# Editing a nanobody against a Streptomyces monooxygenase

The target is an antibiotic biosynthesis monooxygenase from Streptomyces.

Target sequence: MEFIQIIDYETTQPEAVQALGERFRKEQEGVPGGPSRVMWLHDRDNPDRYVTLLEFPSYEEAMANSGRPEVQEFAARMTELCSREPVFSNCDLRERMER

Starting nanobody, numbered sequentially along the chain: QVQLQESGGGLVQPGGSLRLSCAASGSSFIIAVMGWYRQVPGKERELVATILITGTANFADSARGRFTISRGNAKNTVYLQMNNLKPEDTAVYYCWSIPESNPWRGTWGQGTQVTVSS

Folding the sequences together gives this model.
């Protein structure tokens, strides 16, 4: 079952987060096993709050991805940029509708 | 607050075997991934093997075929069976885990020395 990981965090350094994310995506070009889709959202009502949505083919692939050394290194650097502990929501995709 | 305790390291001759164990303790957490890294002094830690809570294992090329990994029924214990050991397997071996609730917070054990020497 398709799996959505929702990462809810706050940062006062969004440019550093963006740069870190861009570098990581460039390093991961052509590497199998990463998320099939990533969306980076900025909360209009809470200026420091951001949400990243990661789509994976399964829970297993999401957790295997998290176990990769380069992902853990990225996660450590992201955590240093957060002003609070990130909150993770681990979701099975029940329905997708497209126009 | 997961705490990881390794055991089973030691001195072994080339071609020998060792079994490493790691027990996770602390608050009740679902541990999504457990595994083993190793480090030679002066070099970065490198992945040896991981195992998901579902039982799916992954191995680095250097370990594939010689090592096996398993988790205990309690889901908080991980084992690395190392066979046909070579001098290049000499390293400090670290247990490692990530919780399901925050996969960004990997936890390391203190390390156990494995020495493969005549």
């Amino acid at each position: 079952m398709e799996f959505i990981q929702i990462i809810d965090y706050e940062t006062t350094q969004p440019e550093a987060v963006q740069a870190l994310g861009e570098r990581f995506r460039k390093e991961q070009e052509g590497v199998p096993g990463g998320p099939s889709r990533v969306m980076w959202l900025h909360d209009r009502d809470n200026p420091d709050r951001y949400v990243t949505l990661l789509e994976f083919p399964s829970y297993e692939e999401a957790m295997a991805n998290s176990g990769r050394p380069e992902v853990q290194e990225f996660a450590a650097r992201m955590t240093e940029l957060c002003s609070r502990e990130p909150v993770f929501s681990n979701c099975d995709l029940r329905e997708r509708m497209e126009r | 607050q997961v705490q990881l305790q390794e055991s089973g390291g030691g001195l072994v001759q080339p071609g020998g075997s060792l079994r490493l164990s790691c027990a996770a303790s602390g608050s009740s957490f679902i541990i999504a991934v457990m595994g083993w890294y190793r480090q030679v002094p002066g070099k970065e830690r490198e992945l040896v093997a991981t195992i998901l809570i579902t039982g799916t294992a992954n191995f680095a090329d250097s370990a594939r075929g010689r090592f096996t990994i398993s988790r205990g029924n309690a889901k908080n214990t991980v084992y690395l069976q190392m066979n046909n050991l070579k001098p290049e397997d000499t390293a400090v071996y670290y247990c490692w885990s990530i919780p399901e609730s925050n996969p960004w917070r990997g936890t390391w054990g203190q390390g156990t020395q494995v020495t493969v020497s005549s």

All structures and outcomes here are computed, not measured, and real binding may differ.

## 1. V33F+L52N+W96H

Binder V33 rests on target M63, L52 on target E60, M63 and A64, and W96 on target G67 and Q72. These edits are predicted to weaken binding greatly. F33 adds contact with A64, but N52 only grazes E60, H96 leaves G67, and binder T54 loses its hydrogen bond to E60. Poorer coverage of this helical surface may be responsible.

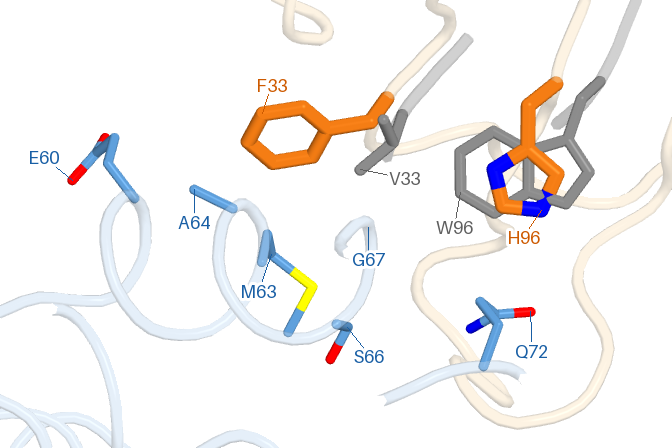
W96H and V33F near target M63, A64, G67 and Q72, with old side chains gray, new ones orange and target residues blue. Here and below, any dashes link polar atoms that lie close in one sampled model; a bond that most other predictions lack is treated as absent in the text.

## 2. E100N+P103T+W104F

In CDR3, E100 hydrogen-bonds to target Y59 and N90, P103 touches target M63, Q72 and F88, and W104 nestles among target I7, A75, M78, P86 and F88. Versus the running best, this mutant is predicted to bind far worse. It has no reliable placement on the target, which suggests that something in this stretch anchors the binder.

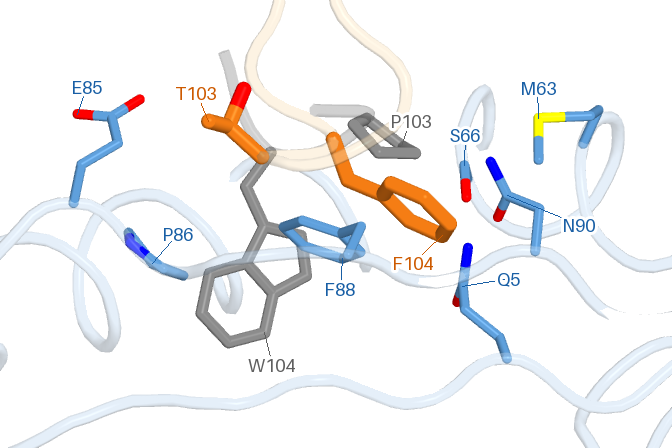
W104F and P103T laid onto the earlier pose, near target M63, P86 and F88.

## 3. T56S

Binder T56, in CDR2, hydrogen-bonds to target E60. Following T56S, the binder is expected to hold about as tightly as the running best. Serine keeps a hydroxyl but makes no lasting contact, so the original bond probably contributes little.

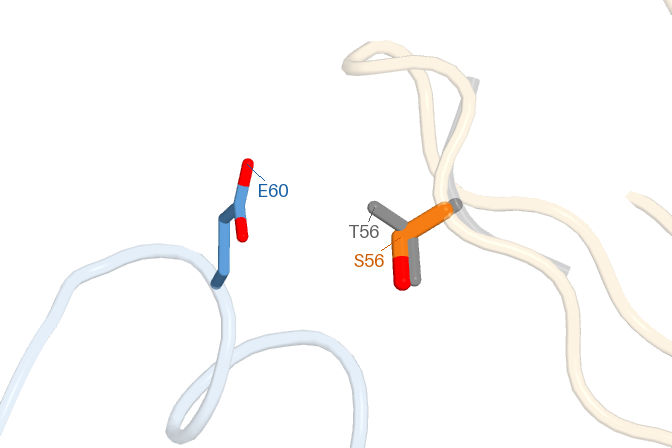
T56S beside target E60.

## 4. T56I

The same threonine, bonded to target E60, now becomes isoleucine. Predicted binding stays about as it is. I56 lies against E60 without a hydrogen bond, again suggesting that the hydroxyl is dispensable. T56 stays.

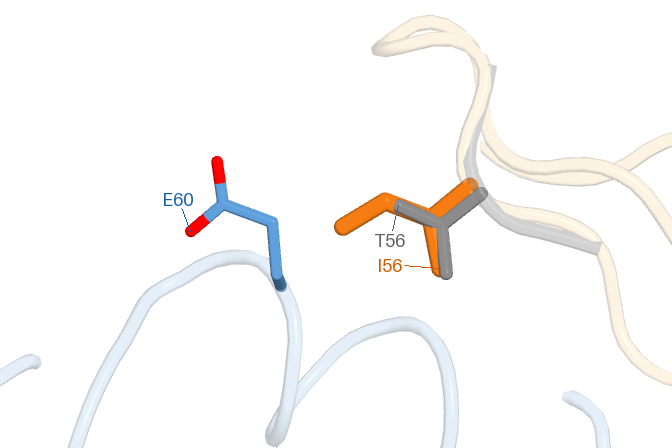
T56I beside target E60.

## 5. W96T+E100L+W104L

Binder W96 covers target G67 and Q72, E100 bonds to target Y59 and N90, and W104 sits in the target's largely nonpolar patch around F88. Versus the running best, modelled binding is far worse, with no dependable pose. Like mutant 2, this one replaces E100 and W104, making them suspects, though neither is tested alone.

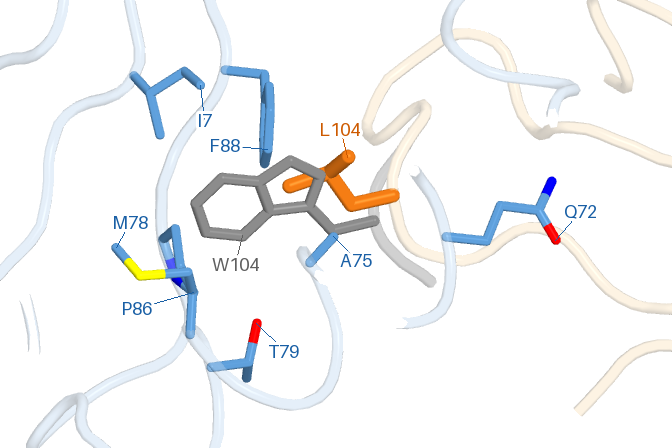
W104L among target I7, A75, M78, P86 and F88.

## 6. T56R

Threonine's hydrogen bond to target E60 is again the starting point. Following T56R, the binder is predicted to bind more tightly and becomes the running best. R56 forms salt bridges with target E60 and E61. Meanwhile, binder V33 gains target G67 and binder P103 leaves target M63. Since serine and isoleucine make little difference, the gain likely comes from a long, positive side chain reaching the acidic pair.

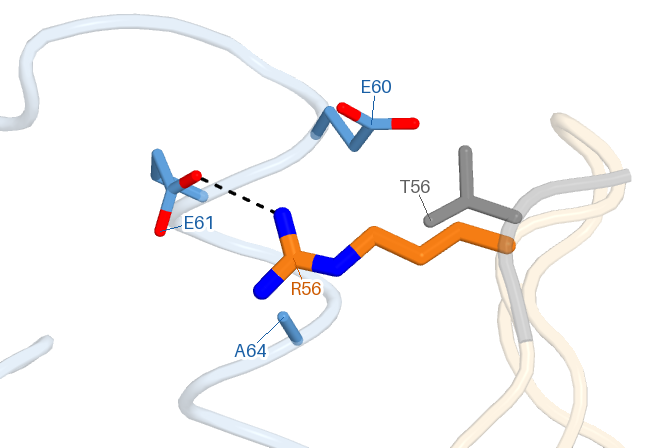
T56R with target E60, E61 and A64.

## 7. P99T

Binder P99, in CDR3, has no lasting contact with the target. P99T strengthens predicted binding and is carried forward. T99 makes no lasting contact either, so contacts do not explain the gain. Removing proline's backbone constraint may let the loop settle more favorably.

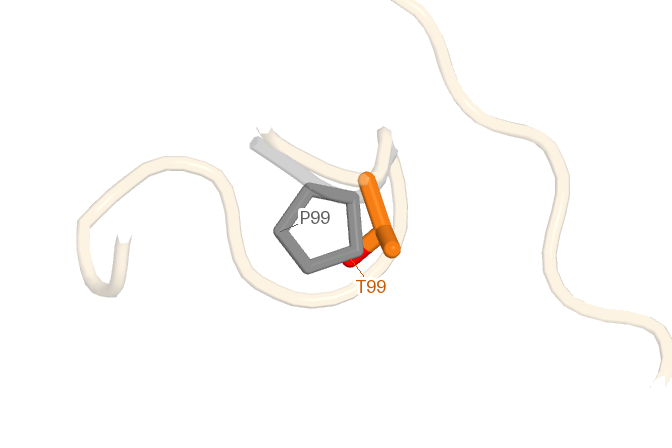
P99T, with no target residue close enough to draw.

## 8. F29S+I53R+G106Q

Binder F29 has no stable target contact, I53 leans on target Y59, and G106 only brushes target Q72. Versus the running best, this mutant is expected to bind better, and all three edits are kept. Q106 now packs against Q72, while S29 and R53 hold no contact. The added packing could help, but no edit can be credited individually.

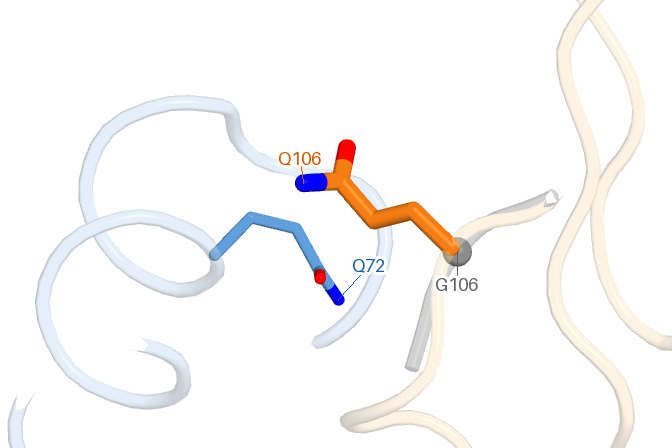
G106Q beside target Q72.

## 9. R56L+E100Q+S101I

Binder R56 pairs with target E60 and E61, E100 bonds to target Y59 and N90, and S101 grazes target F88. Following these edits, predicted binding is much weaker. L56 and Q100 lose their partners, and I101 still only skims F88. Losing the salt bridges and hydrogen bonds together is a plausible cause.

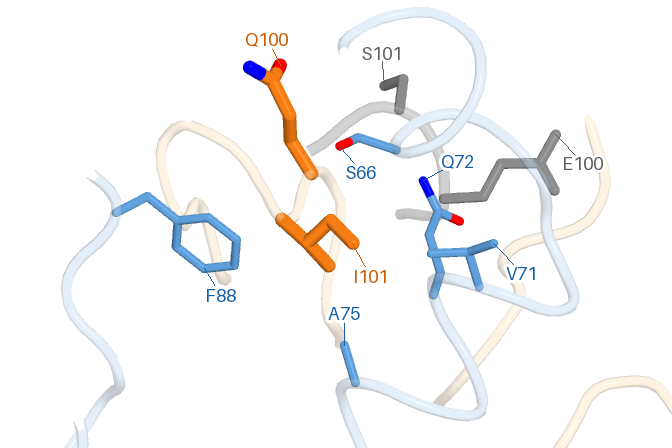
E100Q and S101I near target Q72, A75 and F88, with the old binder laid onto the new pose.

## 10. R105K

Binder R105 forms a salt bridge with target E85. R105K leaves modelled binding essentially unchanged and is not kept. Lysine retains the charge but hardly reaches E85, so the bridge seems to add little.

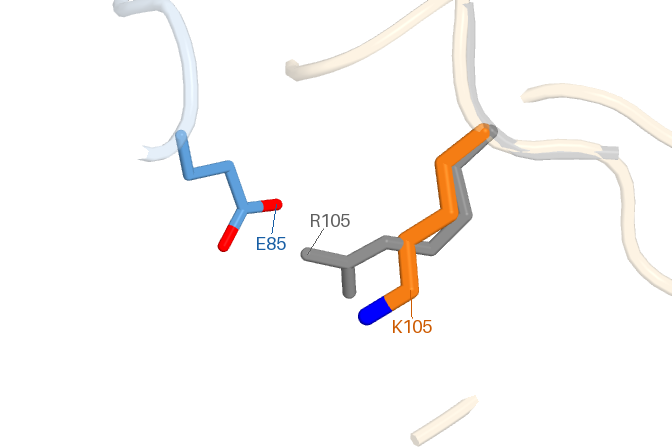
R105K beside target E85.

## 11. V33N+T50A+S101L

Binder V33 sits against target M63 and G67, while T50 brushes target G67 and S101 brushes target F88. Versus the running best, this mutant is predicted to bind worse. N33 hydrogen-bonds to the backbone of M63, A50 loses contact, and L101 skims target F88 and N90. Binder E100 also regains packing on target Y59. Burying a polar amide in place of valine may cost more than these contacts repay.

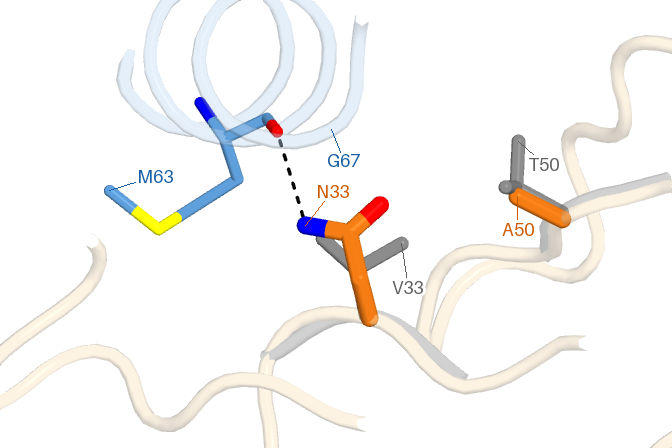
V33N and T50A near target M63 and G67.

## 12. R105Y

Binder R105, still paired with target E85, now becomes tyrosine. Following R105Y, the binder is expected to bind about as tightly as before. Y105 makes no lasting contact. Taken with the lysine result, this suggests that neither the bridge nor the charge is needed. R105 stays.

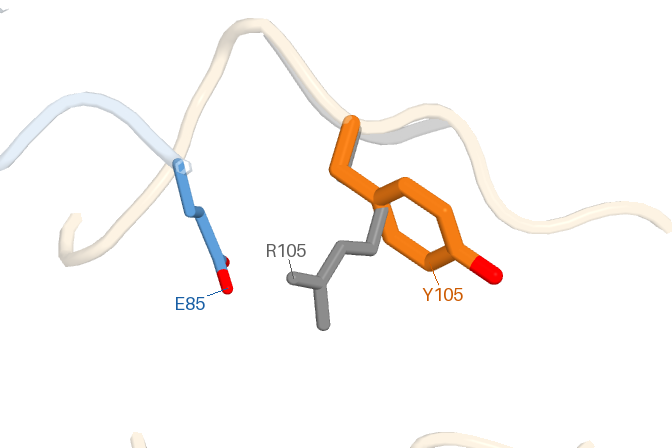
R105Y beside target E85.

## 13. V33A+T99P+Q106L

Binder V33 touches target M63 and G67, T99 has no stable partner, and Q106 rests on target Q72. These edits sharply weaken predicted binding. A33 loses contact, P99 makes none, and L106 stays on Q72. Binder Y37 and P103 regain target P69 and M63, respectively. Undoing the gain of mutant 7 probably contributes, and the lost valine packing may too.

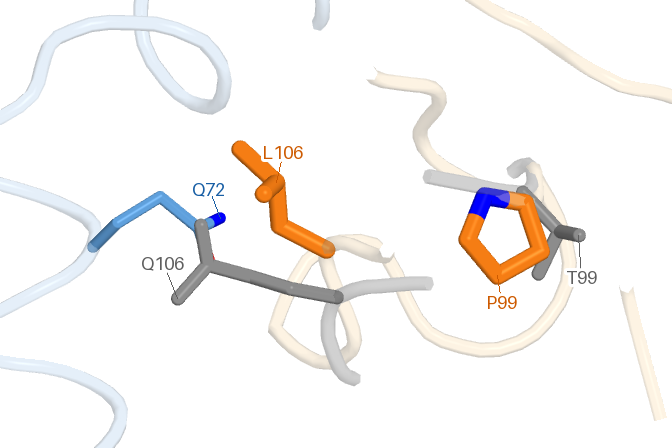
Q106L and T99P, with target Q72.

## 14. L52Y

Binder L52 fits against target E60, M63 and A64. Versus the running best, L52Y is predicted to bind far worse. Tyrosine keeps only A64, and binder T54 loses its hydrogen bond to E60, as it does alongside N52 in mutant 1. Leucine's size and branched, nonpolar shape appear to suit this helix and help seat the neighboring threonine.

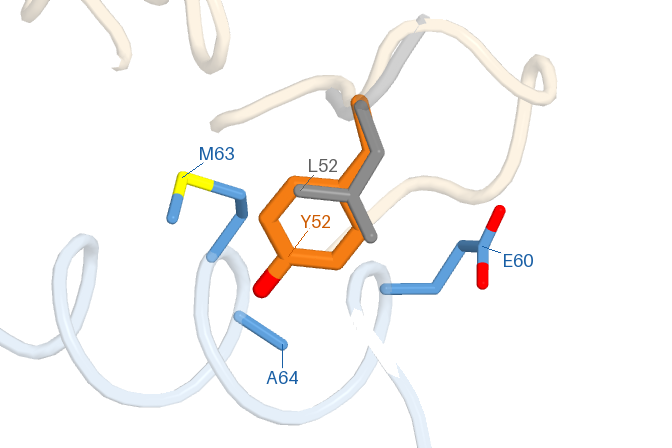
L52Y against target E60, M63 and A64.

## 15. S101N

Binder S101 makes only glancing contact with target F88. Following S101N, expected binding is about as tight as before, and serine stays. N101 merely brushes target F88 and N90. Isoleucine and leucine also made only light contact, so this position seems peripheral.

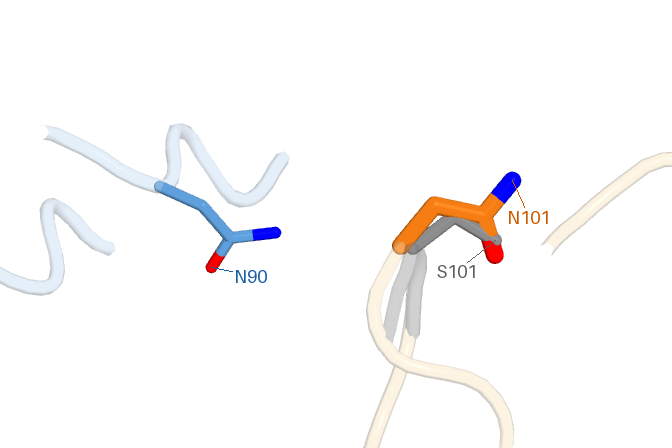
S101N beside target N90.

## 16. V33A+T54S+N58D

Binder V33 lies on target M63 and G67, T54 both packs against and hydrogen-bonds to target E60, and N58 has no stable partner. These edits greatly weaken computed binding. A33 loses contact, S54 keeps only the hydrogen bond, and D58 has no partner. Binder E100 regains packing on target Y59. Trimming valine and threonine may loosen the fit, though the added negative charge could also matter.

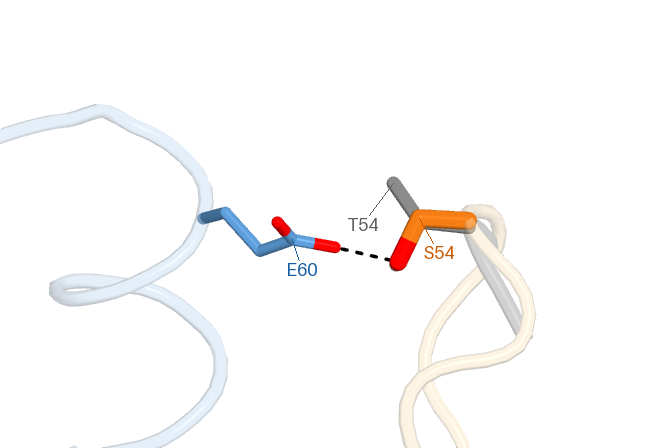
T54S beside target E60.

## The final design and what the predictions favor

The best design overall is mutant 8, carrying F29S+I53R+T56R+P99T+G106Q. It is predicted to bind far better than the start, with a confidently modelled interface.

Final sequence: QVQLQESGGGLVQPGGSLRLSCAASGSSSIIAVMGWYRQVPGKERELVATILRTGRANFADSARGRFTISRGNAKNTVYLQMNNLKPEDTAVYYCWSITESNPWRQTWGQGTQVTVSS

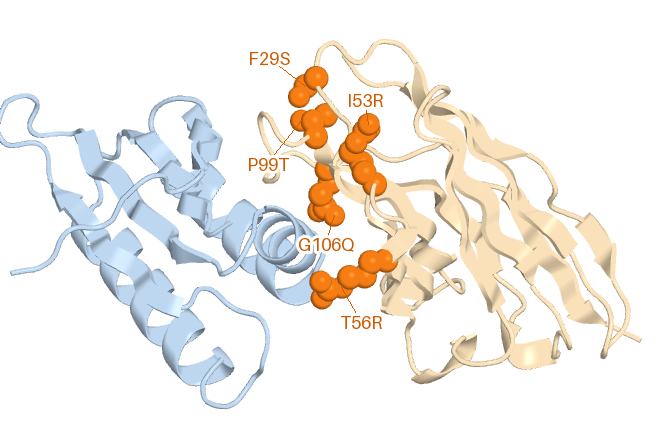
The final complex, with the target pale blue, the binder pale orange and side chains that differ from the start as orange spheres.

Along the target's helical surface from E60 to G67, the predictions favor arginine at binder position 56 to meet the acidic pair, and leucine rather than tyrosine at 52. They also support keeping V33 on target M63 and G67, T54 on target E60, and W96 on target G67 and Q72, although these change only in combinations.

In CDR3, they favor threonine over proline at 99, for reasons the contacts leave open. The apparent anchors are aromatic W104 in the target's nonpolar patch around F88, and E100, which bonds to target Y59 and, through its backbone, N90. Neither is tested alone. Binder Q106 adds packing on target Q72, of uncertain individual value, while positions 101 and 105 tolerate the single edits tried.

The predictions argue against bulk at 52, restoring proline at 99, and combinations that replace V33, E100 or W104.